Side-chain swaps in a minibinder against a Bacteroidales glycosyltransferase

The target is a glycosyltransferase family 4 protein from Bacteroidales.

Target sequence: AGYLDANKGYRDLLKSFACISNKYEQWKLVFAGKGEIDEGKKLAEVLNIGGKVKFIGWITGEQKNEVFSKASALCLPSYAEGFPMVVLEAWAYGLPVICTPVGGLPDVIRDGENCLVFHPGNIEELSIALERIMADTSLRLNLSKNAIYLSKTRFEPRVICNELKFVYEHILG

Starting binder sequence: MKKLKKIIKKIVRELKKEFEKGLKEFEKYYEKYGDNKKEIFLEFADFFGFHLYMIKLFRKLLKNA

Here is the predicted structure of the unmutated complex.
């Protein structure tokens, strides 16, 4: 069984998942976060996927580690972001990522290589990306392999810290 | 324009000070738990996310100023 995690754009994700969930009955959707939980549950019921969707609220620490360890992919369907650290976290866990090219993401994402990209609000594109992850084991394994490589190299925590240190010094001259 | 650059750099100096404080905490944590890179991301997500976004924003502002 797999889990997908979303931040903003949960309505798009629910709709996209509903389009394909009957084909992939082993897959479940898990939302971690705060906000419109009641509204999300109501939409899931309207879409007839309530039994396949779970809202677990805001999670931290050990709970987050457990969720990511059990997940099969991460979906970030956001309309806007700063730098979404959840993508780097997912890559450290070897999770395939489906995301939108917003905020800081365009600088680091490569569709088909380290993630699958869809445009905000595009239900059809998201459904296709979800189905690719659910149906194509080779794609999942390759995305996972590339994610782990990135987490150990370019996005290793000390490498990130060293880059931040350098850039702050460079900006100030 | 020159006045705006000075204001932006003043803000960046304060951000760098906050970064250095957070870096000390990160180094302590990394010394203790460095084998667990996943937990490091979870523990310091806000720290990394904030500063990664801020440097992108202020580089853009200074380039345009």
């Amino acid at each position: 069984a797999g889990y997908l995690d979303a931040n903003k754009g949960y309505r798009d994700l629910l709709k996209s998942f509903a389009c394909i969930s009957n084909k992939y009955e082993q897959w479940k959707l898990v939302f971690a976060g705060k906000g419109e939980i009641d509204e999300g549950k109501k939409l899931a019921e309207v879409l007839n996927i309530g039994g396949k969707v779970k809202f677990i609220g805001w999670i931290t620490g050990e709970q987050k580690n457990e969720v990511f360890s059990k997940a099969s992919a991460l979906c970030l369907p956001s309309y806007a972001e700063g730098f979404p650290m959840v993508v780097l976290e997912a890559w450290a866990y070897g999770l395939p990522v489906i995301c939108t090219p917003v905020g800081g993401l365009p600088d680091v994402i490569r569709d088909g290589e380290n993630c699958l990209v869809f445009h905000p609000g595009n239900i059809e594109e998201l459904s296709i990306a979800l189905e690719r992850i659910m149906a194509d084991t080779s794609l999942r394994l390759n995305l996972s392999k590339n994610a782990i490589y990135l987490s150990k190299t370019r996005f290793e925590p000390r490498v990130i810290c060293n880059e931040l240190k350098f850039v702050y010094e460079h900006i100030l001259g | 324009m020159k006045k705006l650059k000075k204001i932006i750099k003043k803000i960046v100096r304060e951000l760098k000070k906050e970064f250095e404080k957070g870096l000390k905490e990160f180094e302590k944590y990394y010394e203790k738990y460095g084998d667990n890179k996943k937990e490091i991301f979870l523990e310091f997500a806000d720290f990394f996310g904030f500063h990664l976004y801020m440097i992108k924003l202020f580089r853009k502002l200074l380039k345009n100023a």

Every structure and every effect on binding described here is predicted by computation, not measured.

Does the binder mutant with p.Phe19Tyr and p.Leu52Met raise, lower or preserve binding relative to the starting design?

Prediction: It lowers it, so the starting design remains the current lead. Binder Phe19 normally lies against target Leu164, Lys165 and Tyr168, and binder Leu52 against target Phe83, Ile160 and Leu164. The swaps may disturb this largely nonpolar fit, but the mutant cannot be placed reliably, and neither swap can be blamed alone.

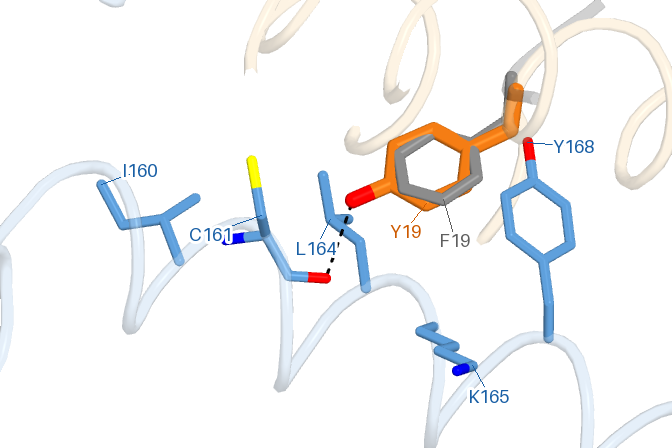
Binder p.Phe19Tyr near target Leu164, Lys165 and Tyr168, with the old side chain gray, the new one orange and target residues blue. These views use one predicted model apiece and draw its polar contacts as dashes; the text goes by what most predictions agree on, which may be fewer bonds.

Which binds more strongly, the current lead or a mutant with p.Leu42Ala and p.Leu52Lys?

Prediction: The current lead does. Its Leu42 touches target Lys64, Asn65, Glu89 and Tyr93, while its Leu52 occupies a hydrophobic patch. Alanine offers less surface and lysine is costly to bury, so either could hurt, though the mutant's binding position is too uncertain to tell.

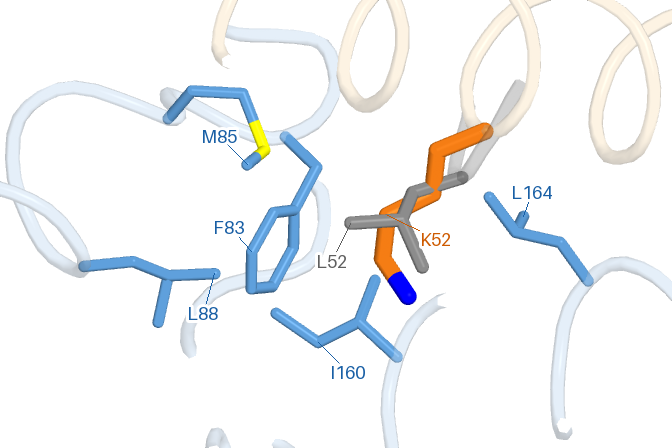
Binder p.Leu52Lys near target Phe83, Ile160 and Leu164.

How does affinity change with p.Lys16Arg and p.Glu27Leu?

Prediction: It falls sharply. In the current lead's first helix, Lys16 rests on target Tyr168 and Leu172, and binder Glu27 forms a salt bridge with target Arg158. Leucine cannot supply that charge pairing, which may explain part of the drop, but no dependable model of the mutant complex emerges.

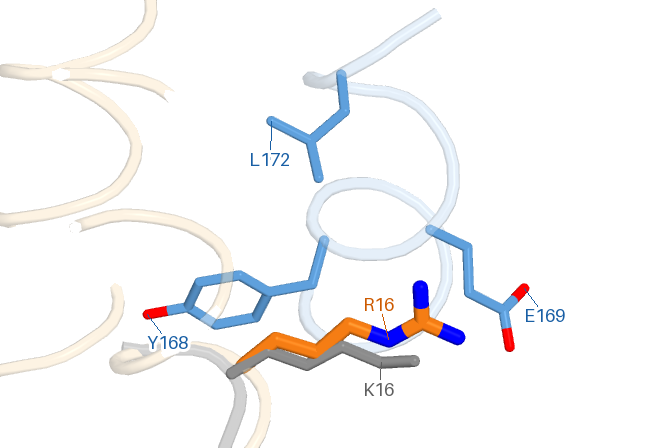
Binder p.Lys16Arg near target Tyr168, Glu169 and Leu172.

Would a mutant with p.Ala45Gln and p.Phe47Leu outcompete the current lead?

Prediction: No, it would plausibly lose. On the binder's second helix, Ala45 only grazes target Met85 and Glu89, and binder Phe47 just reaches target Cys161. Glutamine might crowd the interface, or leucine might support the fold less well; without a trustworthy bound structure, both remain guesses.

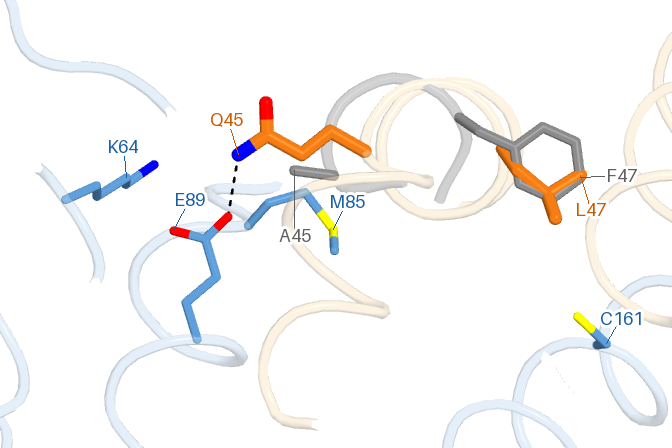
Binder p.Ala45Gln and p.Phe47Leu near target Met85, Glu89 and Cys161.

Does p.His51Asn raise, lower or preserve binding?

Prediction: It preserves it, and the current lead stays. Like the histidine, binder Asn51 touches target Leu164 and Tyr168 and hydrogen-bonds to the latter, so a smaller polar side chain seems sufficient. Binder Glu39 and Leu42 lose their contacts with target Asn65 at no evident cost.

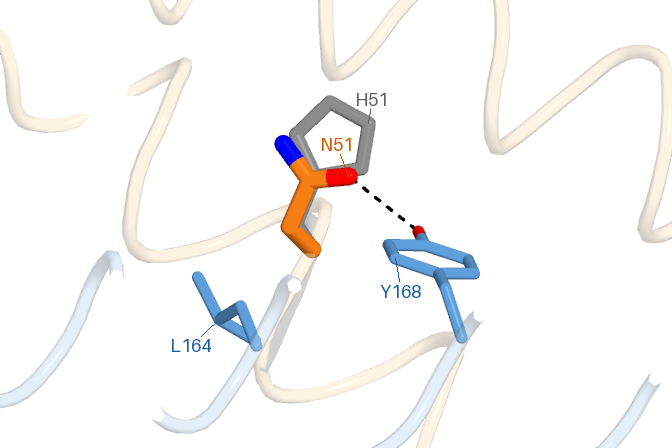
Binder p.His51Asn near target Leu164 and Tyr168.

Which binds more strongly, p.Lys38Gln or the current lead?

Prediction: The mutant appears stronger and becomes the current lead. Binder Gln38 keeps the lysine's contacts with target Ala92 and Tyr93 and adds a hydrogen bond to the backbone of that alanine. A neutral amide placed to reach the backbone probably explains the gain, which comes even though binder Glu39 loses its hydrogen bond to target Asn65.

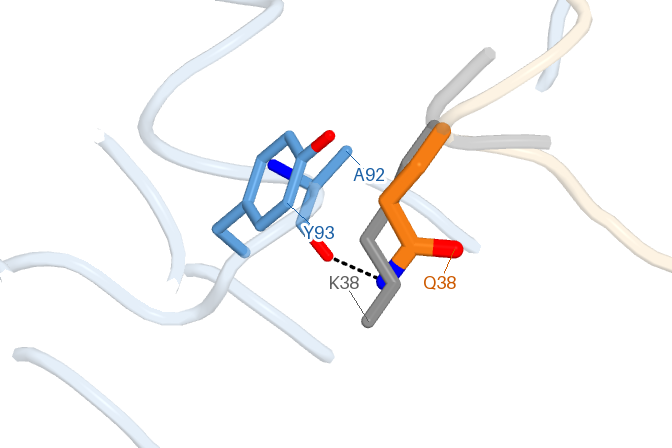
Binder p.Lys38Gln near target Ala92 and Tyr93.

What happens to affinity with p.Phe48Tyr?

Prediction: It falls steeply. Binder Phe48 sits among target Met85, Pro157, Ile160 and Cys161; tyrosine leaves the proline and cysteine and meets target Leu164. On the binder's first helix, Phe26 loses target Arg158 and Cys161, and binder Lys16 loses target Leu172. New contacts from binder Leu42 and Phe44 do not compensate. The added hydroxyl probably suits this nonpolar site poorly and shifts how the binder sits.

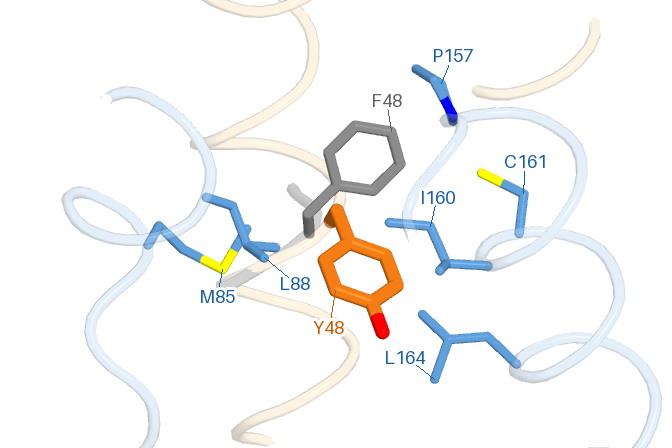
Binder p.Phe48Tyr near target Met85, Pro157, Ile160, Cys161 and Leu164.

Would a mutant with p.Glu27Lys and p.Gln38Asn outcompete the current lead?

Prediction: No, it would probably lose. Binder Lys27 gives up the salt bridge to target Arg158 and finds no lasting partner. Binder Asn38, one carbon shorter than glutamine, still touches target Ala92 and Tyr93 but misses the backbone hydrogen bond. Binder Tyr30 also moves its hydrogen bond from target Glu156 to Arg158. Either swap could account for the decline.

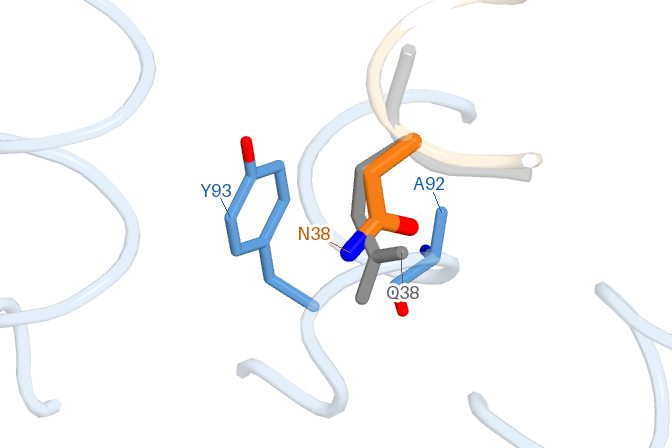
Binder p.Gln38Asn near target Ala92 and Tyr93.

Does p.Ile55Thr strengthen, weaken or preserve binding?

Prediction: It preserves it, and the swap is not kept. Binder Thr55 retains the isoleucine's contacts with target Val167 and Tyr168 but not Leu164, and binder Lys16 loses target Leu172. Threonine branches as isoleucine does, which may maintain enough of the fit.

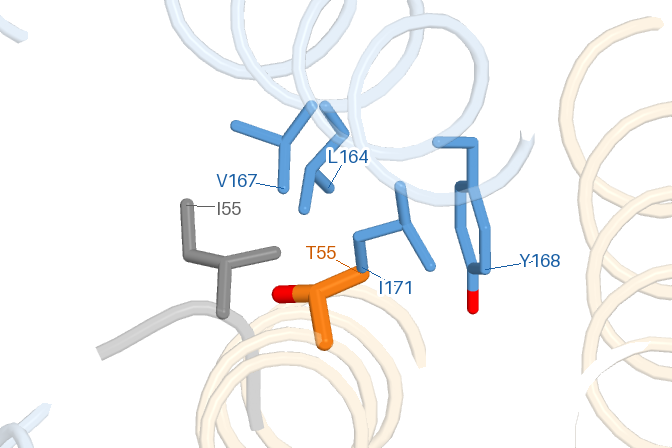
Binder p.Ile55Thr near target Leu164, Val167 and Tyr168.

Which holds the target more tightly, p.Arg13Tyr or the current lead?

Prediction: Neither; they look equivalent, and the current lead stays. Arginine and tyrosine at binder position 13 both lean on target Leu172 alone, suggesting that this contact has no particular need for a positive charge.

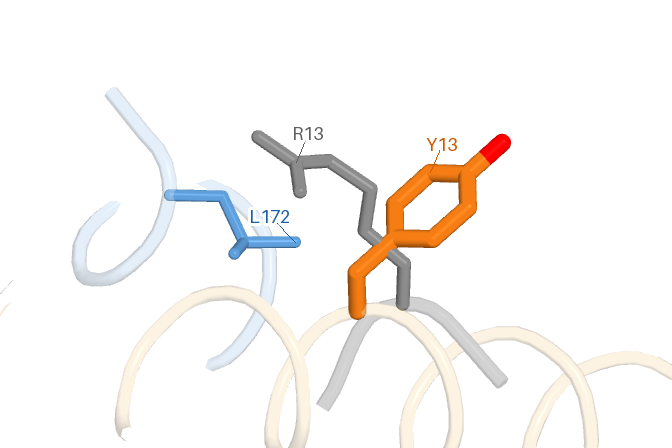
Binder p.Arg13Tyr near target Leu172.

How does affinity respond to p.Ala45Ser together with p.Phe48Leu?

Prediction: It rises, and both swaps enter the current lead. Where alanine hardly met the target, binder Ser45 hydrogen-bonds to target Glu89. Binder Leu48 keeps target Met85 but gives up the ring's contacts with target Pro157, Ile160 and Cys161, and binder Lys16 loses target Leu172. The small hydroxyl pairing with a carboxylate may drive the gain, or leucine may fit more comfortably; their contributions cannot be separated.

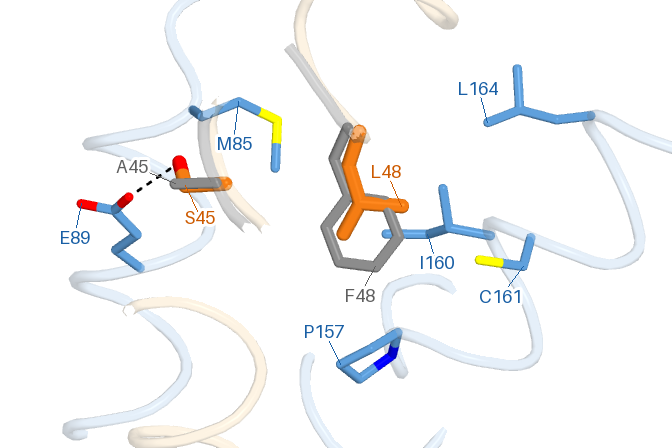
Binder p.Phe48Leu and p.Ala45Ser near target Met85, Glu89, Pro157 and Ile160.

Would p.Phe26Ile outcompete the current lead?

Prediction: No, it would plausibly lose. The ring of binder Phe26 spans target Pro157, Arg158 and Cys161, whereas isoleucine only brushes the cysteine, apparently lacking the reach to cover this patch. Farther away, binder Lys56 loses a salt bridge to target Asp107.

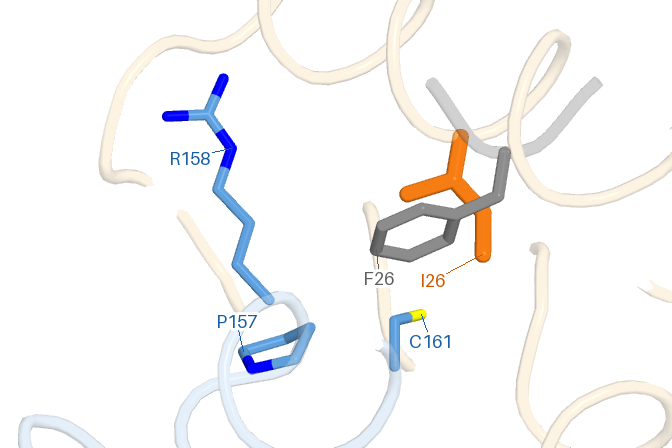
Binder p.Phe26Ile near target Pro157, Arg158 and Cys161.

Does p.Lys16Ala raise, lower or preserve binding?

Prediction: It preserves it, leaving the current lead unchanged. Binder Ala16 touches target Tyr168 as lysine did, although binder Arg13 slips off target Leu172. The lysine's length and charge seem to add little here.

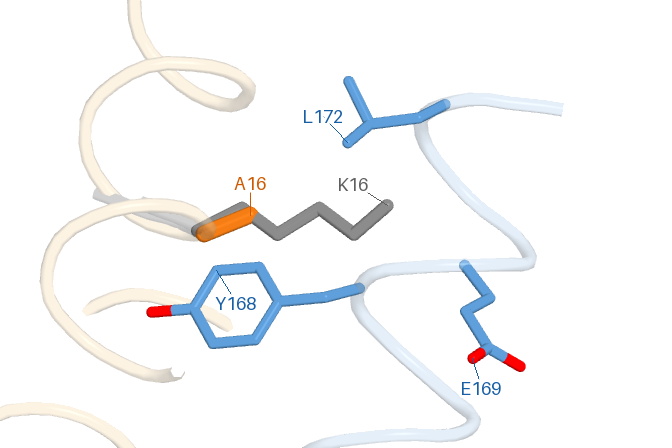
Binder p.Lys16Ala near target Tyr168, Glu169 and Leu172.

Which binds more strongly, the current lead or p.Lys37Ile?

Prediction: The mutant appears stronger and takes over as the current lead. Binder Lys37 lay against target Glu156 and formed a salt bridge with it. Isoleucine sacrifices the bridge but nestles among target Ala92, Ser151, Glu156 and Pro157. This broader packing by a hydrophobic side chain seems to be worth more than the charge pair.

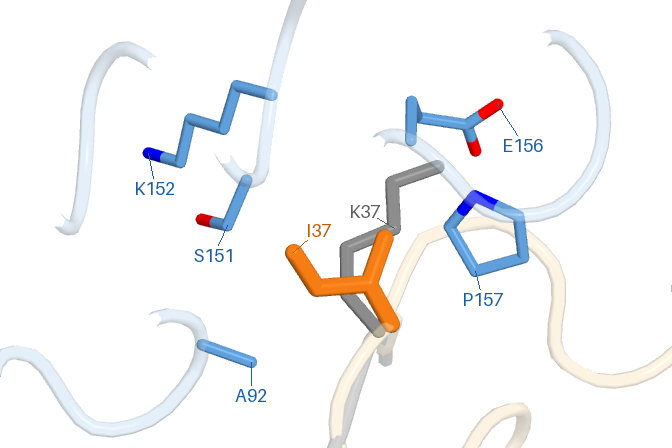
Binder p.Lys37Ile near target Ala92, Ser151, Glu156 and Pro157.

What does p.Leu48Tyr do to affinity?

Prediction: Affinity falls sharply. Binder Tyr48 adds target Ile160 and Leu164 to the leucine's contact with target Met85, and binder Glu39, Leu42 and Phe44 gain contacts too. However, binder Phe26 again loses target Arg158 and Cys161, and binder Ile37 loses target Ala92. The repeated pattern suggests that accommodating tyrosine pulls more valuable contacts apart.

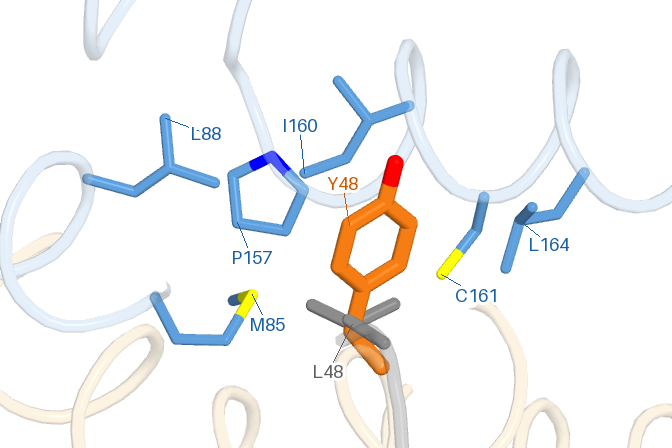
Binder p.Leu48Tyr near target Met85, Ile160 and Leu164.

Would p.Leu48Val outcompete the current lead?

Prediction: No, it would plausibly lose by a wide margin. Binder Val48 still touches target Met85, and binder Ser45 settles against target Glu89. Yet binder Leu52 and Tyr53 part from target Ile160 and Gly82, respectively, and binder Lys56 loses its hydrogen bond to the backbone of target Gly103. Valine is shorter than leucine or phenylalanine and branches next to the backbone, which may alter how the second helix is seated.

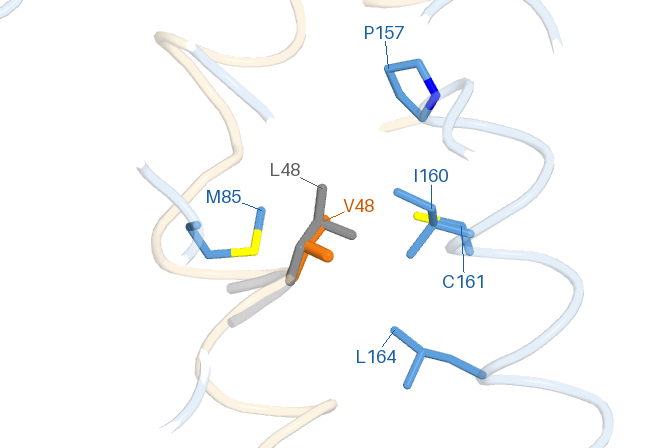
Binder p.Leu48Val near target Met85, Ile160 and Leu164.

Does p.Phe41Tyr increase, reduce or preserve binding?

Prediction: It preserves it, and the current lead keeps phenylalanine. Either ring at binder position 41 contacts target Met85, Leu88, Glu89, Ala92 and Pro157. Tyrosine gains a hydrogen bond to the backbone of target Phe155 but loses target Ile160. Binder Val12 and Lys56 also lose target Ile171 and Gly103, respectively, so gains and losses may cancel.

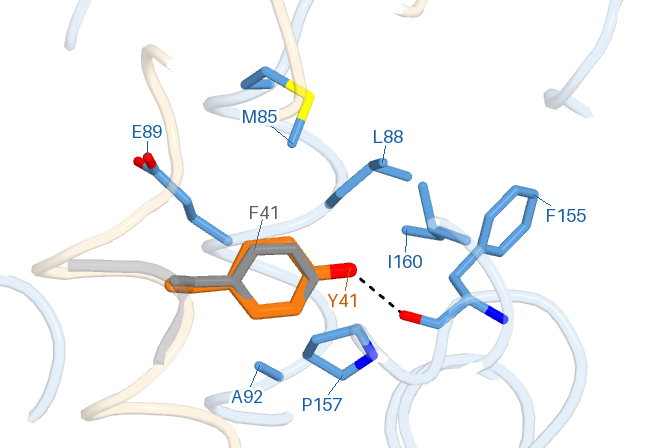
Binder p.Phe41Tyr near target Met85, Leu88, Phe155 and Ile160.

Which is the stronger binder, p.Leu15Asn or the current lead?

Prediction: Neither; they look evenly matched, and the swap is not adopted. Binder Asn15 meets target Tyr168 as leucine did, and binder Phe58 now touches that ring too. This position appears to tolerate a polar side chain.

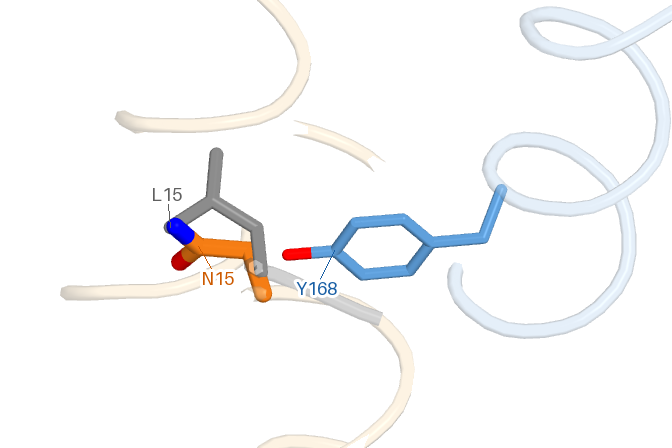
Binder p.Leu15Asn near target Tyr168.

How does affinity change with p.Leu23Ala?

Prediction: It falls. Binder Leu23 rests against target Cys161, which alanine scarcely reaches, and the missing nonpolar bulk is a likely cause. Binder Lys56 also loses its hydrogen bond to target Gly103, while added packing between binder Ser45 and target Glu89 fails to make up the difference.

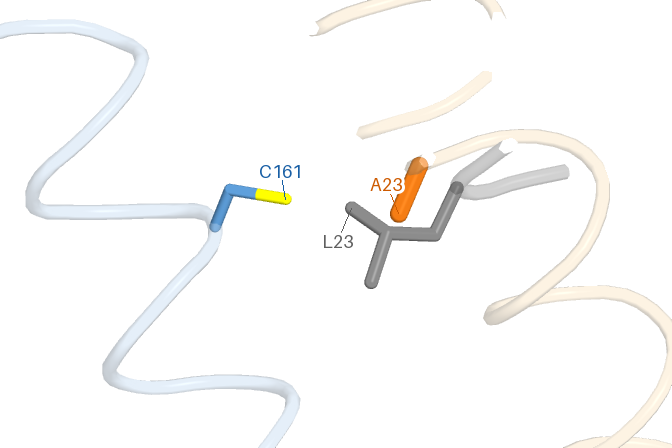
Binder p.Leu23Ala near target Cys161.

Which design comes out best overall?

It carries p.Lys37Ile, p.Lys38Gln, p.Ala45Ser and p.Phe48Leu. It is predicted to bind far better than the starting design, and its interface is modelled with confidence.

Final binder sequence: MKKLKKIIKKIVRELKKEFEKGLKEFEKYYEKYGDNIQEIFLEFSDFLGFHLYMIKLFRKLLKNA

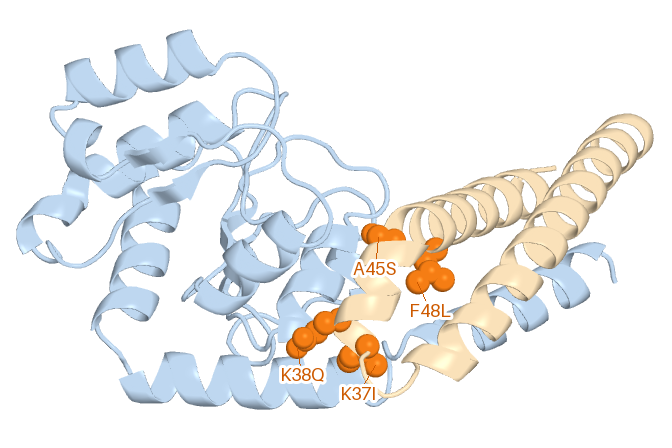
The whole final complex, with the target pale blue, the binder pale orange and side chains that differ from the start as orange spheres.

What does this target want from a binder?

The predictions favor two helices that present a largely hydrophobic face with well-placed polar groups. On the binder's first helix, they favor aromatic Phe26 over target Pro157, Arg158 and Cys161, and the bulk of binder Leu23 beside that cysteine. On the second, they favor hydrophobic Ile37, an amide at 38 long enough to reach the backbone of target Ala92, and binder Ser45 and Leu48 together, facing target Glu89 and Met85. Binder position 41 makes broad contact with either phenylalanine or tyrosine. Nonpolar Phe19, Leu42 and Leu52 and acidic Glu27 also look worth keeping in the binder, although that evidence comes from paired swaps.

Binder positions 13, 15, 16, 51 and 55 each accept the single swap tried with little change in predicted binding. The predictions argue against shrinking binder residues 23 or 26 and, most clearly, against tyrosine or valine at 48.